# Reading the interface of a minibinder against fructosamine kinase

The target is a bacterial fructosamine kinase. The site on it is a patch of helices and loops where aromatic side chains lie among polar groups.

Target sequence: MEPWIEAVSNLIATQTGQPFDASRPRGAGGGSISQGFVLAGRDGRRFFVKRNQLRLRPMFKAEAAGLTELARCSDLRIPGALGVVAEGTACFLVLEHLELGGPADGARLGEGVAALHRITAREFGWQMDNFIGSTPQPNAPRTDDWAEFFREQRLAHQRQLAGQNGAHRALLDAVAELEQELGGFFTDYRPMPSLLHGDLWSGNWGFLPDGSPALFDPAVYYGDREADIAMMELFGHPGTDFFAAYNEHMPLDPGYPVRRELYNLYHILNHFNLFGGGYAMQAERMALGLLAQLR

Starting binder, 76 residues: MEEFIKEYVALLKEFGIELTEEQARKKAKAQGNDKSKFLNFMEYYAVKKGKGILDVKERKKFGSKLFKLIEKYRNQ

The binder's third helix lies across target residues D199, W201, F235 and H271, while its fourth meets the target stretch from L274 to Y279. All structures and binding effects described here come from computational prediction, and none was measured at the bench. Each mutant is compared with the parent, meaning the best design so far.

## Y44N

Binder Y44, in helix 3, hydrogen-bonds to target D199 and rests against W201, M231, F235 and H271. The predicted binding change for Y44N is an increase, and this mutant becomes the parent.

Asparagine keeps target W201 and F235 and hydrogen-bonds to H271. Elsewhere, binder L54 reaches target Q53, and binder K60 reaches target F275. A smaller residue may let the binder settle more comfortably.

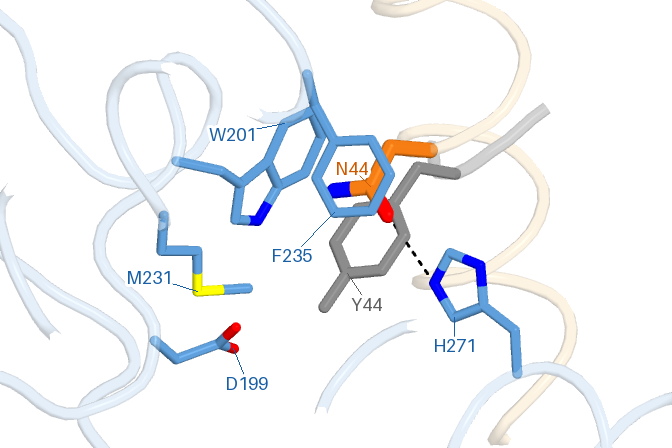
Y44N beside target D199, W201, M231, F235 and H271, with the old side chain gray, the new one orange and target residues blue. These views use one predicted model apiece and draw its polar contacts as dashes; the text goes by what most predictions agree on, which may be fewer bonds.

## N44S

The parent's N44 touches target W201 and F235 and hydrogen-bonds to H271. With serine in its place, modelled binding holds steady, and the parent stays.

Serine keeps both aromatic neighbors without the H271 bond, suggesting that bond is dispensable. Binder K48 gains a hydrogen bond to the target's G203 backbone, while binder E43 and K51 lose some packing.

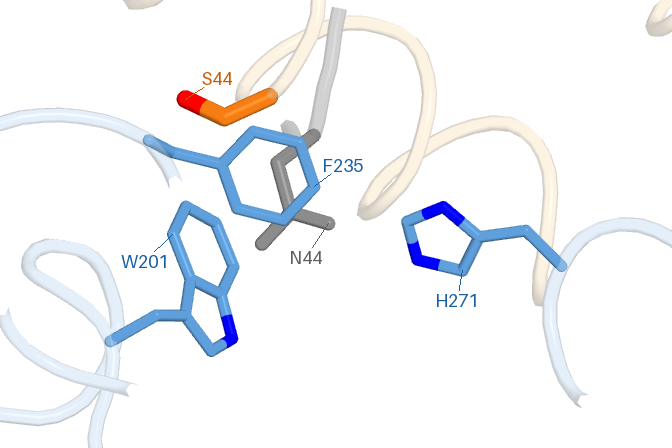
N44S with target W201, F235 and H271.

## N44L

Leucine replaces the binder amide next to target W201, F235 and H271 with a branched hydrocarbon. If N44L is applied, binding is expected to fall sharply, so the parent keeps asparagine.

The model finds no reliable placement for this binder. In this parent, a greasy group may fit poorly beside the target histidine.

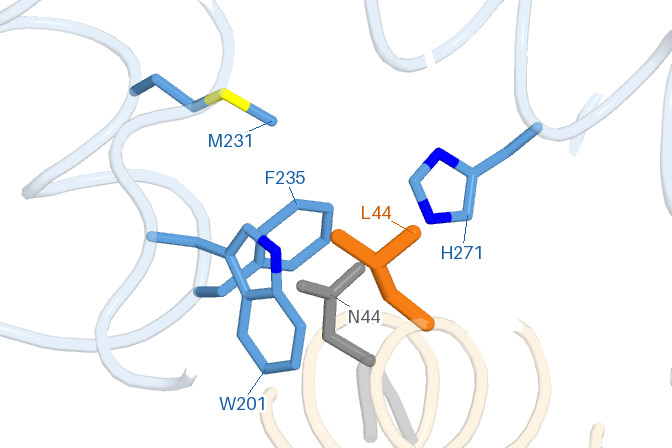
N44L with target W201, M231, F235 and H271.

## G63S

Binder G63, in helix 4, only grazes target F275. The computed effect of G63S is a large decrease in binding, and glycine stays.

No trustworthy bound arrangement emerges. Glycine has no side chain, so it may leave room for a close approach that even serine obstructs.

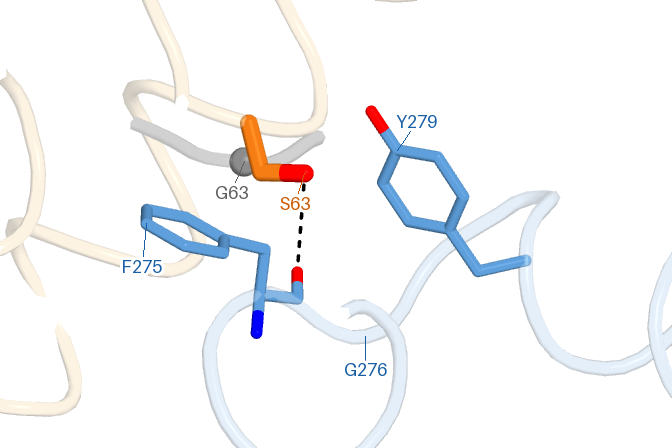
G63S with target F275, G276 and Y279.

## N44V

Binder N44, the hydrogen-bond partner of target H271, now becomes valine. Binding drops steeply, according to the model, and the mutant is set aside.

The complex is too uncertain to read contacts from. Valine is nonpolar and branches close to the backbone, and either feature could be awkward here.

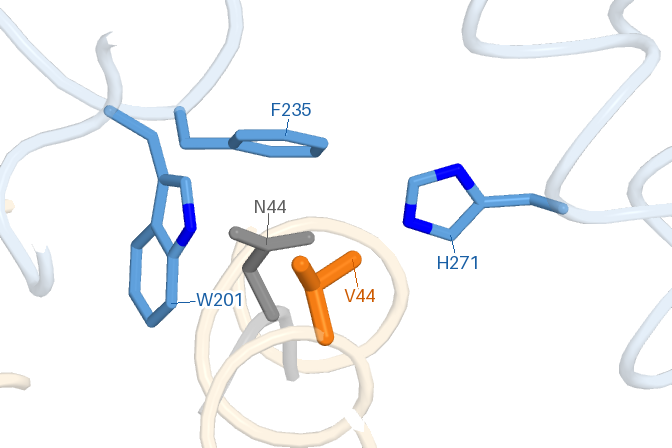
N44V with target W201, F235 and H271.

## V47L

Binder V47, in helix 3, leans against target H271 and F275. If it becomes leucine, binding is predicted to go up, and V47L is carried forward.

Leucine keeps both contacts and adds target Y279. Its extra reach probably fills the space among these rings better.

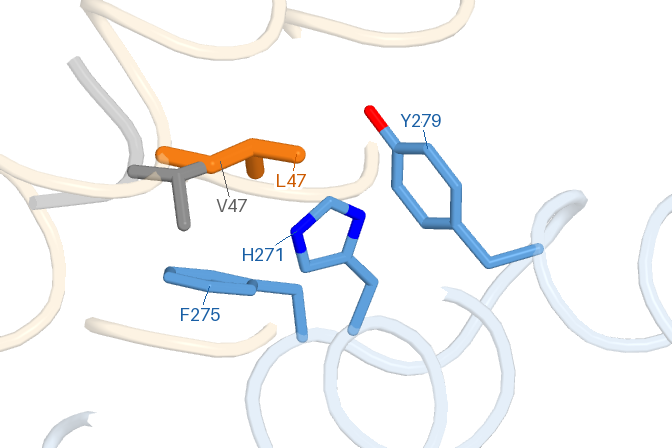
V47L with target H271, F275 and Y279.

## E43M

Binder E43, in helix 3, lies against target Y279 and hydrogen-bonds to it. The prediction for E43M is essentially no change in binding, so glutamate remains.

Methionine preserves the packing without the hydrogen bond. Covering the ring may be as useful as bonding to the tyrosine.

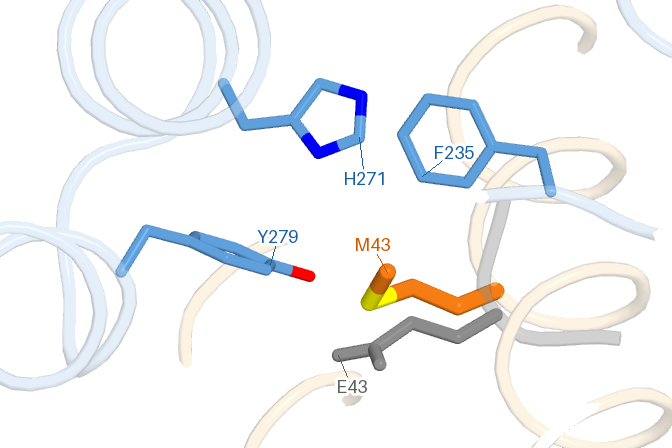
E43M with target F235, H271 and Y279.

## F67Y

Binder F67, in helix 4, covers target G278 and Y279. With tyrosine there, computed binding stays level, and the parent is unchanged.

The ring keeps both contacts and gains a hydrogen bond to the target's G278 backbone. That bond may only repay the cost of taking a hydroxyl out of water.

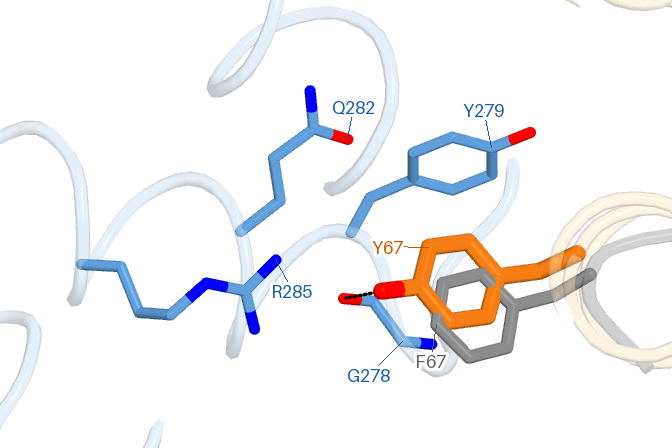
F67Y with target G278, Y279, Q282 and R285.

## Q31I

Binder Q31, in helix 2, brushes target G236. If Q31I is introduced, binding is expected to go down, so glutamine is retained.

Isoleucine makes no lasting target contact. Binder F41 and Y45 lose target W201, and binder K48 loses its salt bridge to target D199 while gaining a hydrogen bond to the G203 backbone. The cost seems indirect, arising from how helix 3 sits.

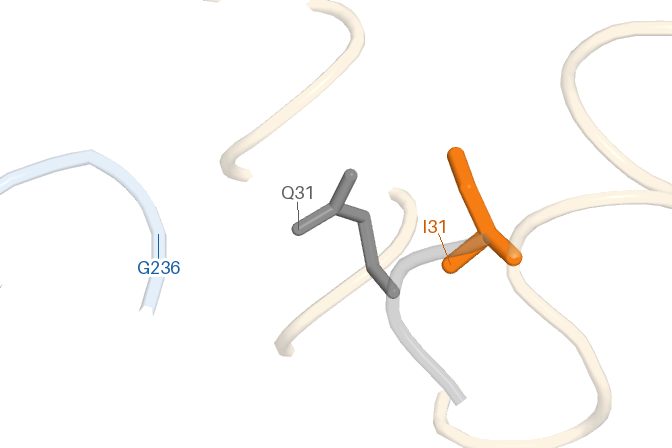
Q31I with target G236.

## N44M

Long, flexible methionine replaces binder N44 among target W201, F235 and H271. The predicted change is a large loss of binding, and asparagine stays.

The binder shifts, leaving M44 without a stable partner. Binder E43 and L47 lose their packing against target Y279, and binder Y45 leaves target W201. The longer chain may not fit the parent's arrangement.

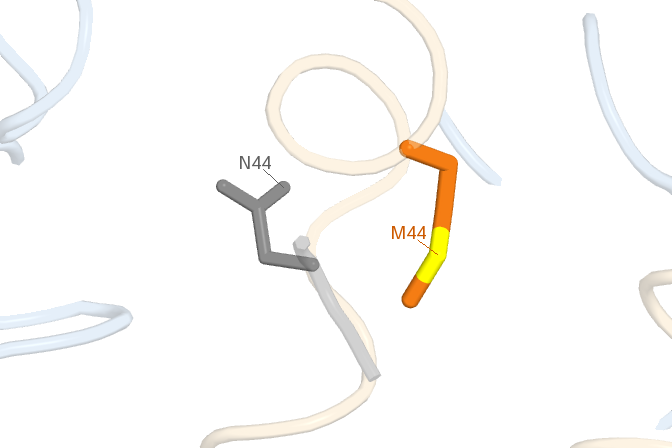
N44M with the old binder laid onto the new pose and no target residue close enough to draw.

## F38Q

Binder F38, in helix 3, has no consistent contact with the target. With glutamine substituted, modelled binding rises, and this mutant becomes the parent.

Glutamine has no consistent partner either, so contacts do not explain the gain. A polar residue may simply suit this part of the binder better.

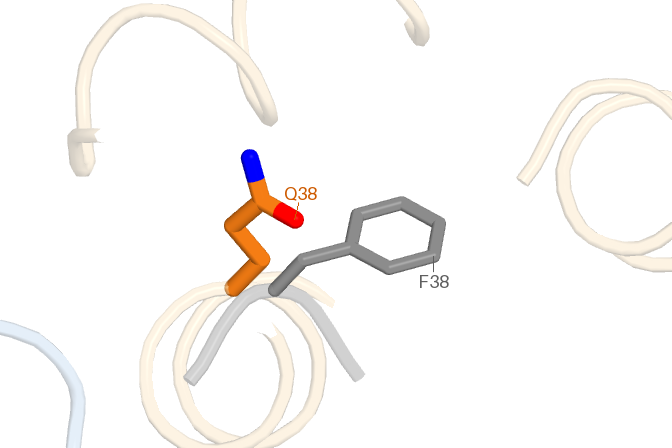
F38Q, with no target residue near enough to show.

## K51E

Binder K51, in helix 3, touches target G133. If K51E reverses its charge, binding is predicted to go up, and the mutation joins the parent.

Glutamate keeps target G133, adds L274 and F275, and hydrogen-bonds to both the backbone and side chain of S134. Binder K60 loses a hydrogen bond to target N165. The wider contact, the removal of a positive charge, or both could account for the gain.

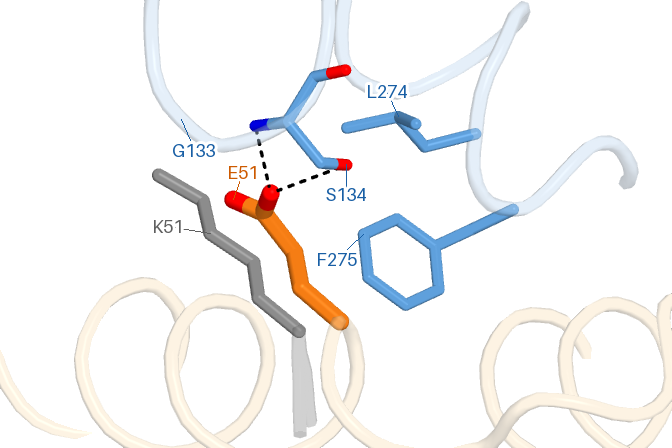
K51E with target G133, S134, L274 and F275.

## N44L in the current parent

Binder N44 still touches target W201 and F235 and bonds to H271, but the parent has acquired V47L, F38Q and K51E since leucine was last tried. This time the computed binding change is negligible, and asparagine stays.

Leucine sits against target W201 and F235. Binder N40 and E51 gain packing with target L234 and S134, respectively. Binder K37 loses packing with target H237, and binder R59 loses its bond to the target's L274 backbone. The intervening mutations may anchor the binder enough to tolerate leucine, though none can be credited alone.

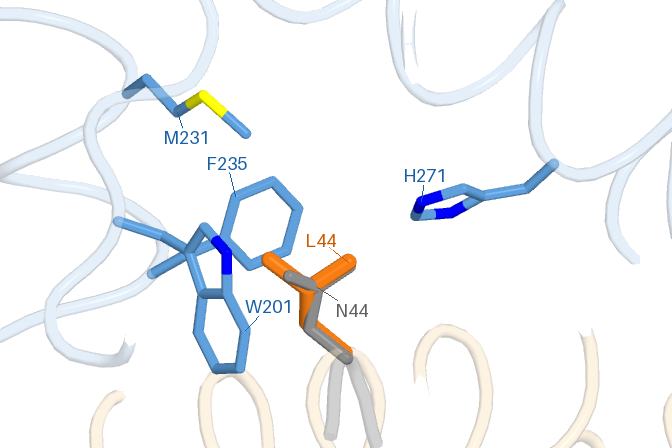
N44L in the current parent, with target W201, M231, F235 and H271.

## K60N

Binder K60, in helix 4, lies along target F275. With asparagine there, binding holds steady in the model, and lysine is kept.

The shorter residue only skims target L274, F275 and G276, suggesting that the lysine's contact contributes little.

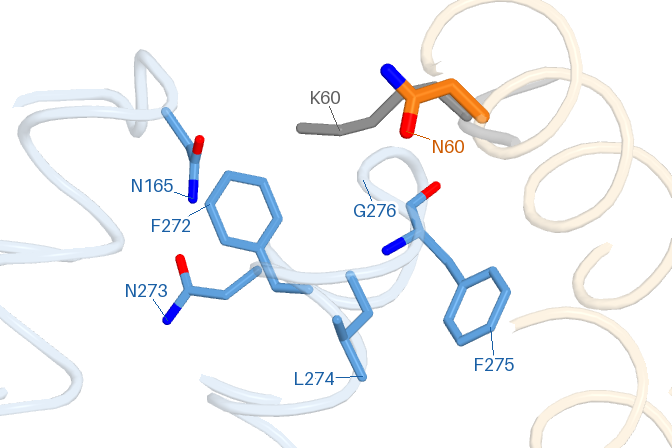
K60N with target N165 and the stretch from F272 to G276.

## K49A

Binder K49, in helix 3, has no regular target partner. If it is trimmed to alanine, binding is expected to stay flat, so the parent stands.

Alanine makes glancing contact with target G31 and S32, consistent with a position at the interface's edge.

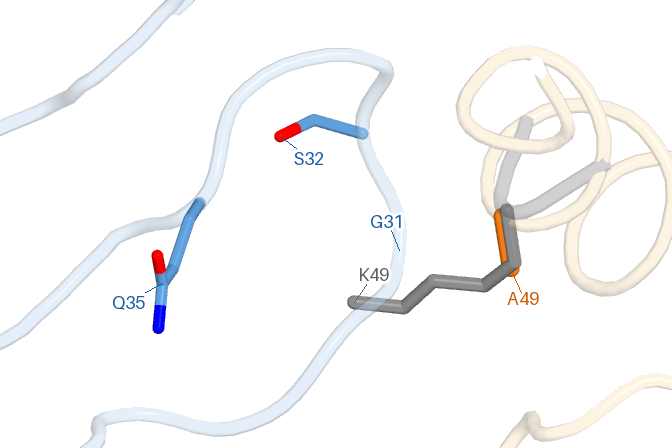
K49A with target G31, S32 and Q35.

## E51L

Binder E51 touches target G133, L274 and F275 and hydrogen-bonds to S134. The predicted effect of E51L on binding is about nil, and glutamate remains.

Leucine touches all of these without hydrogen bonds, and binder R59 loses its bond to the target's L274 backbone. Glutamate's advantage over lysine therefore probably requires neither negative charge nor the S134 bonds.

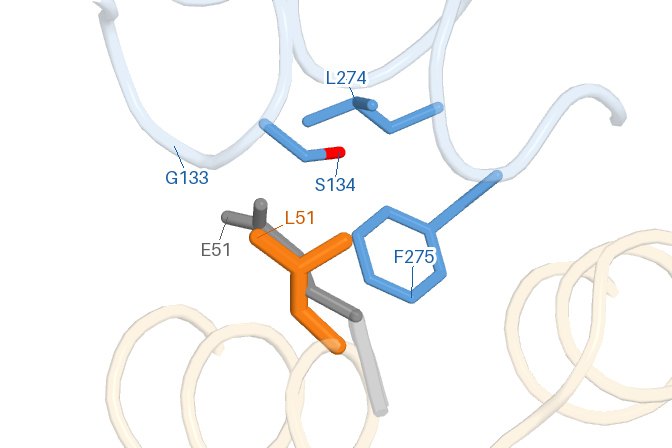
E51L with target G133, S134, L274 and F275.

## F41Q

Binder F41, in helix 3, nestles against target W201, S202 and F235. With glutamine instead, computed binding is about the same, and phenylalanine stays.

Glutamine hardly reaches those residues, and binder R59 loses its bond to target L274. However, binder Q31 and K49 gain hydrogen bonds to the target backbone at H237 and G30, respectively, and binder Y45 meets target G31. These gains may offset the losses.

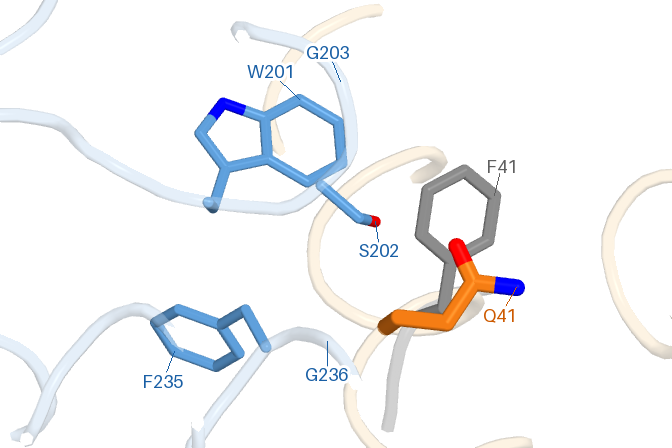
F41Q with target W201, S202, G203, F235 and G236.

## The resulting design

The best design carries F38Q, Y44N, V47L and K51E. It is predicted to bind far better than the start, with a confidently modelled interface.

Final binder: MEEFIKEYVALLKEFGIELTEEQARKKAKAQGNDKSKQLNFMENYALKKGEGILDVKERKKFGSKLFKLIEKYRNQ

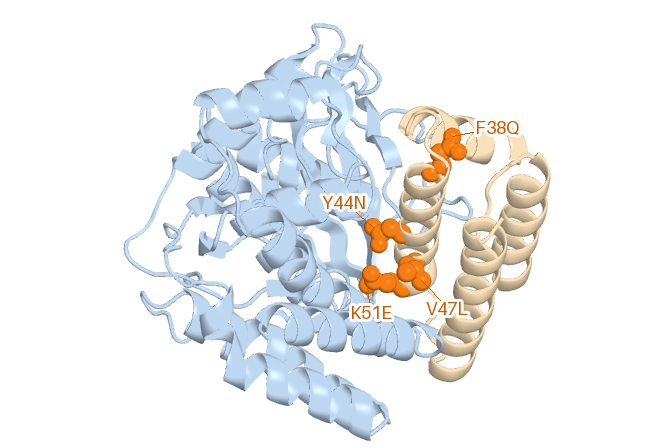
The final complex, with the target pale blue, the binder pale orange and side chains that differ from the start as orange spheres.

## What this target wants

The predictions favor a binder that covers two aromatic patches. Binder F41, N44, Y45 and K48 gather around the target's W201 and F235 patch, with K48 also forming a salt bridge to target D199. Binder E43, L47, E51, R59, F62 and F67 cover the target's F275 and Y279 patch.

On the binder, the models favor a small polar residue at 44, either asparagine or serine, and leucine over valine at 47. At 51 they favor glutamate or leucine, both of which reach target L274 and F275. Glutamine is preferred to phenylalanine at 38, for unclear reasons. Positions 41, 43, 49, 60 and 67 each tolerate the substitution tried, and an added hydrogen bond need not improve predicted binding.

The predictions argue against serine in place of binder G63 and isoleucine in place of Q31, however slight those residues' contacts first appear. They also disfavor tyrosine, valine and methionine at 44, where leucine is tolerated only in the later parent and offers no gain.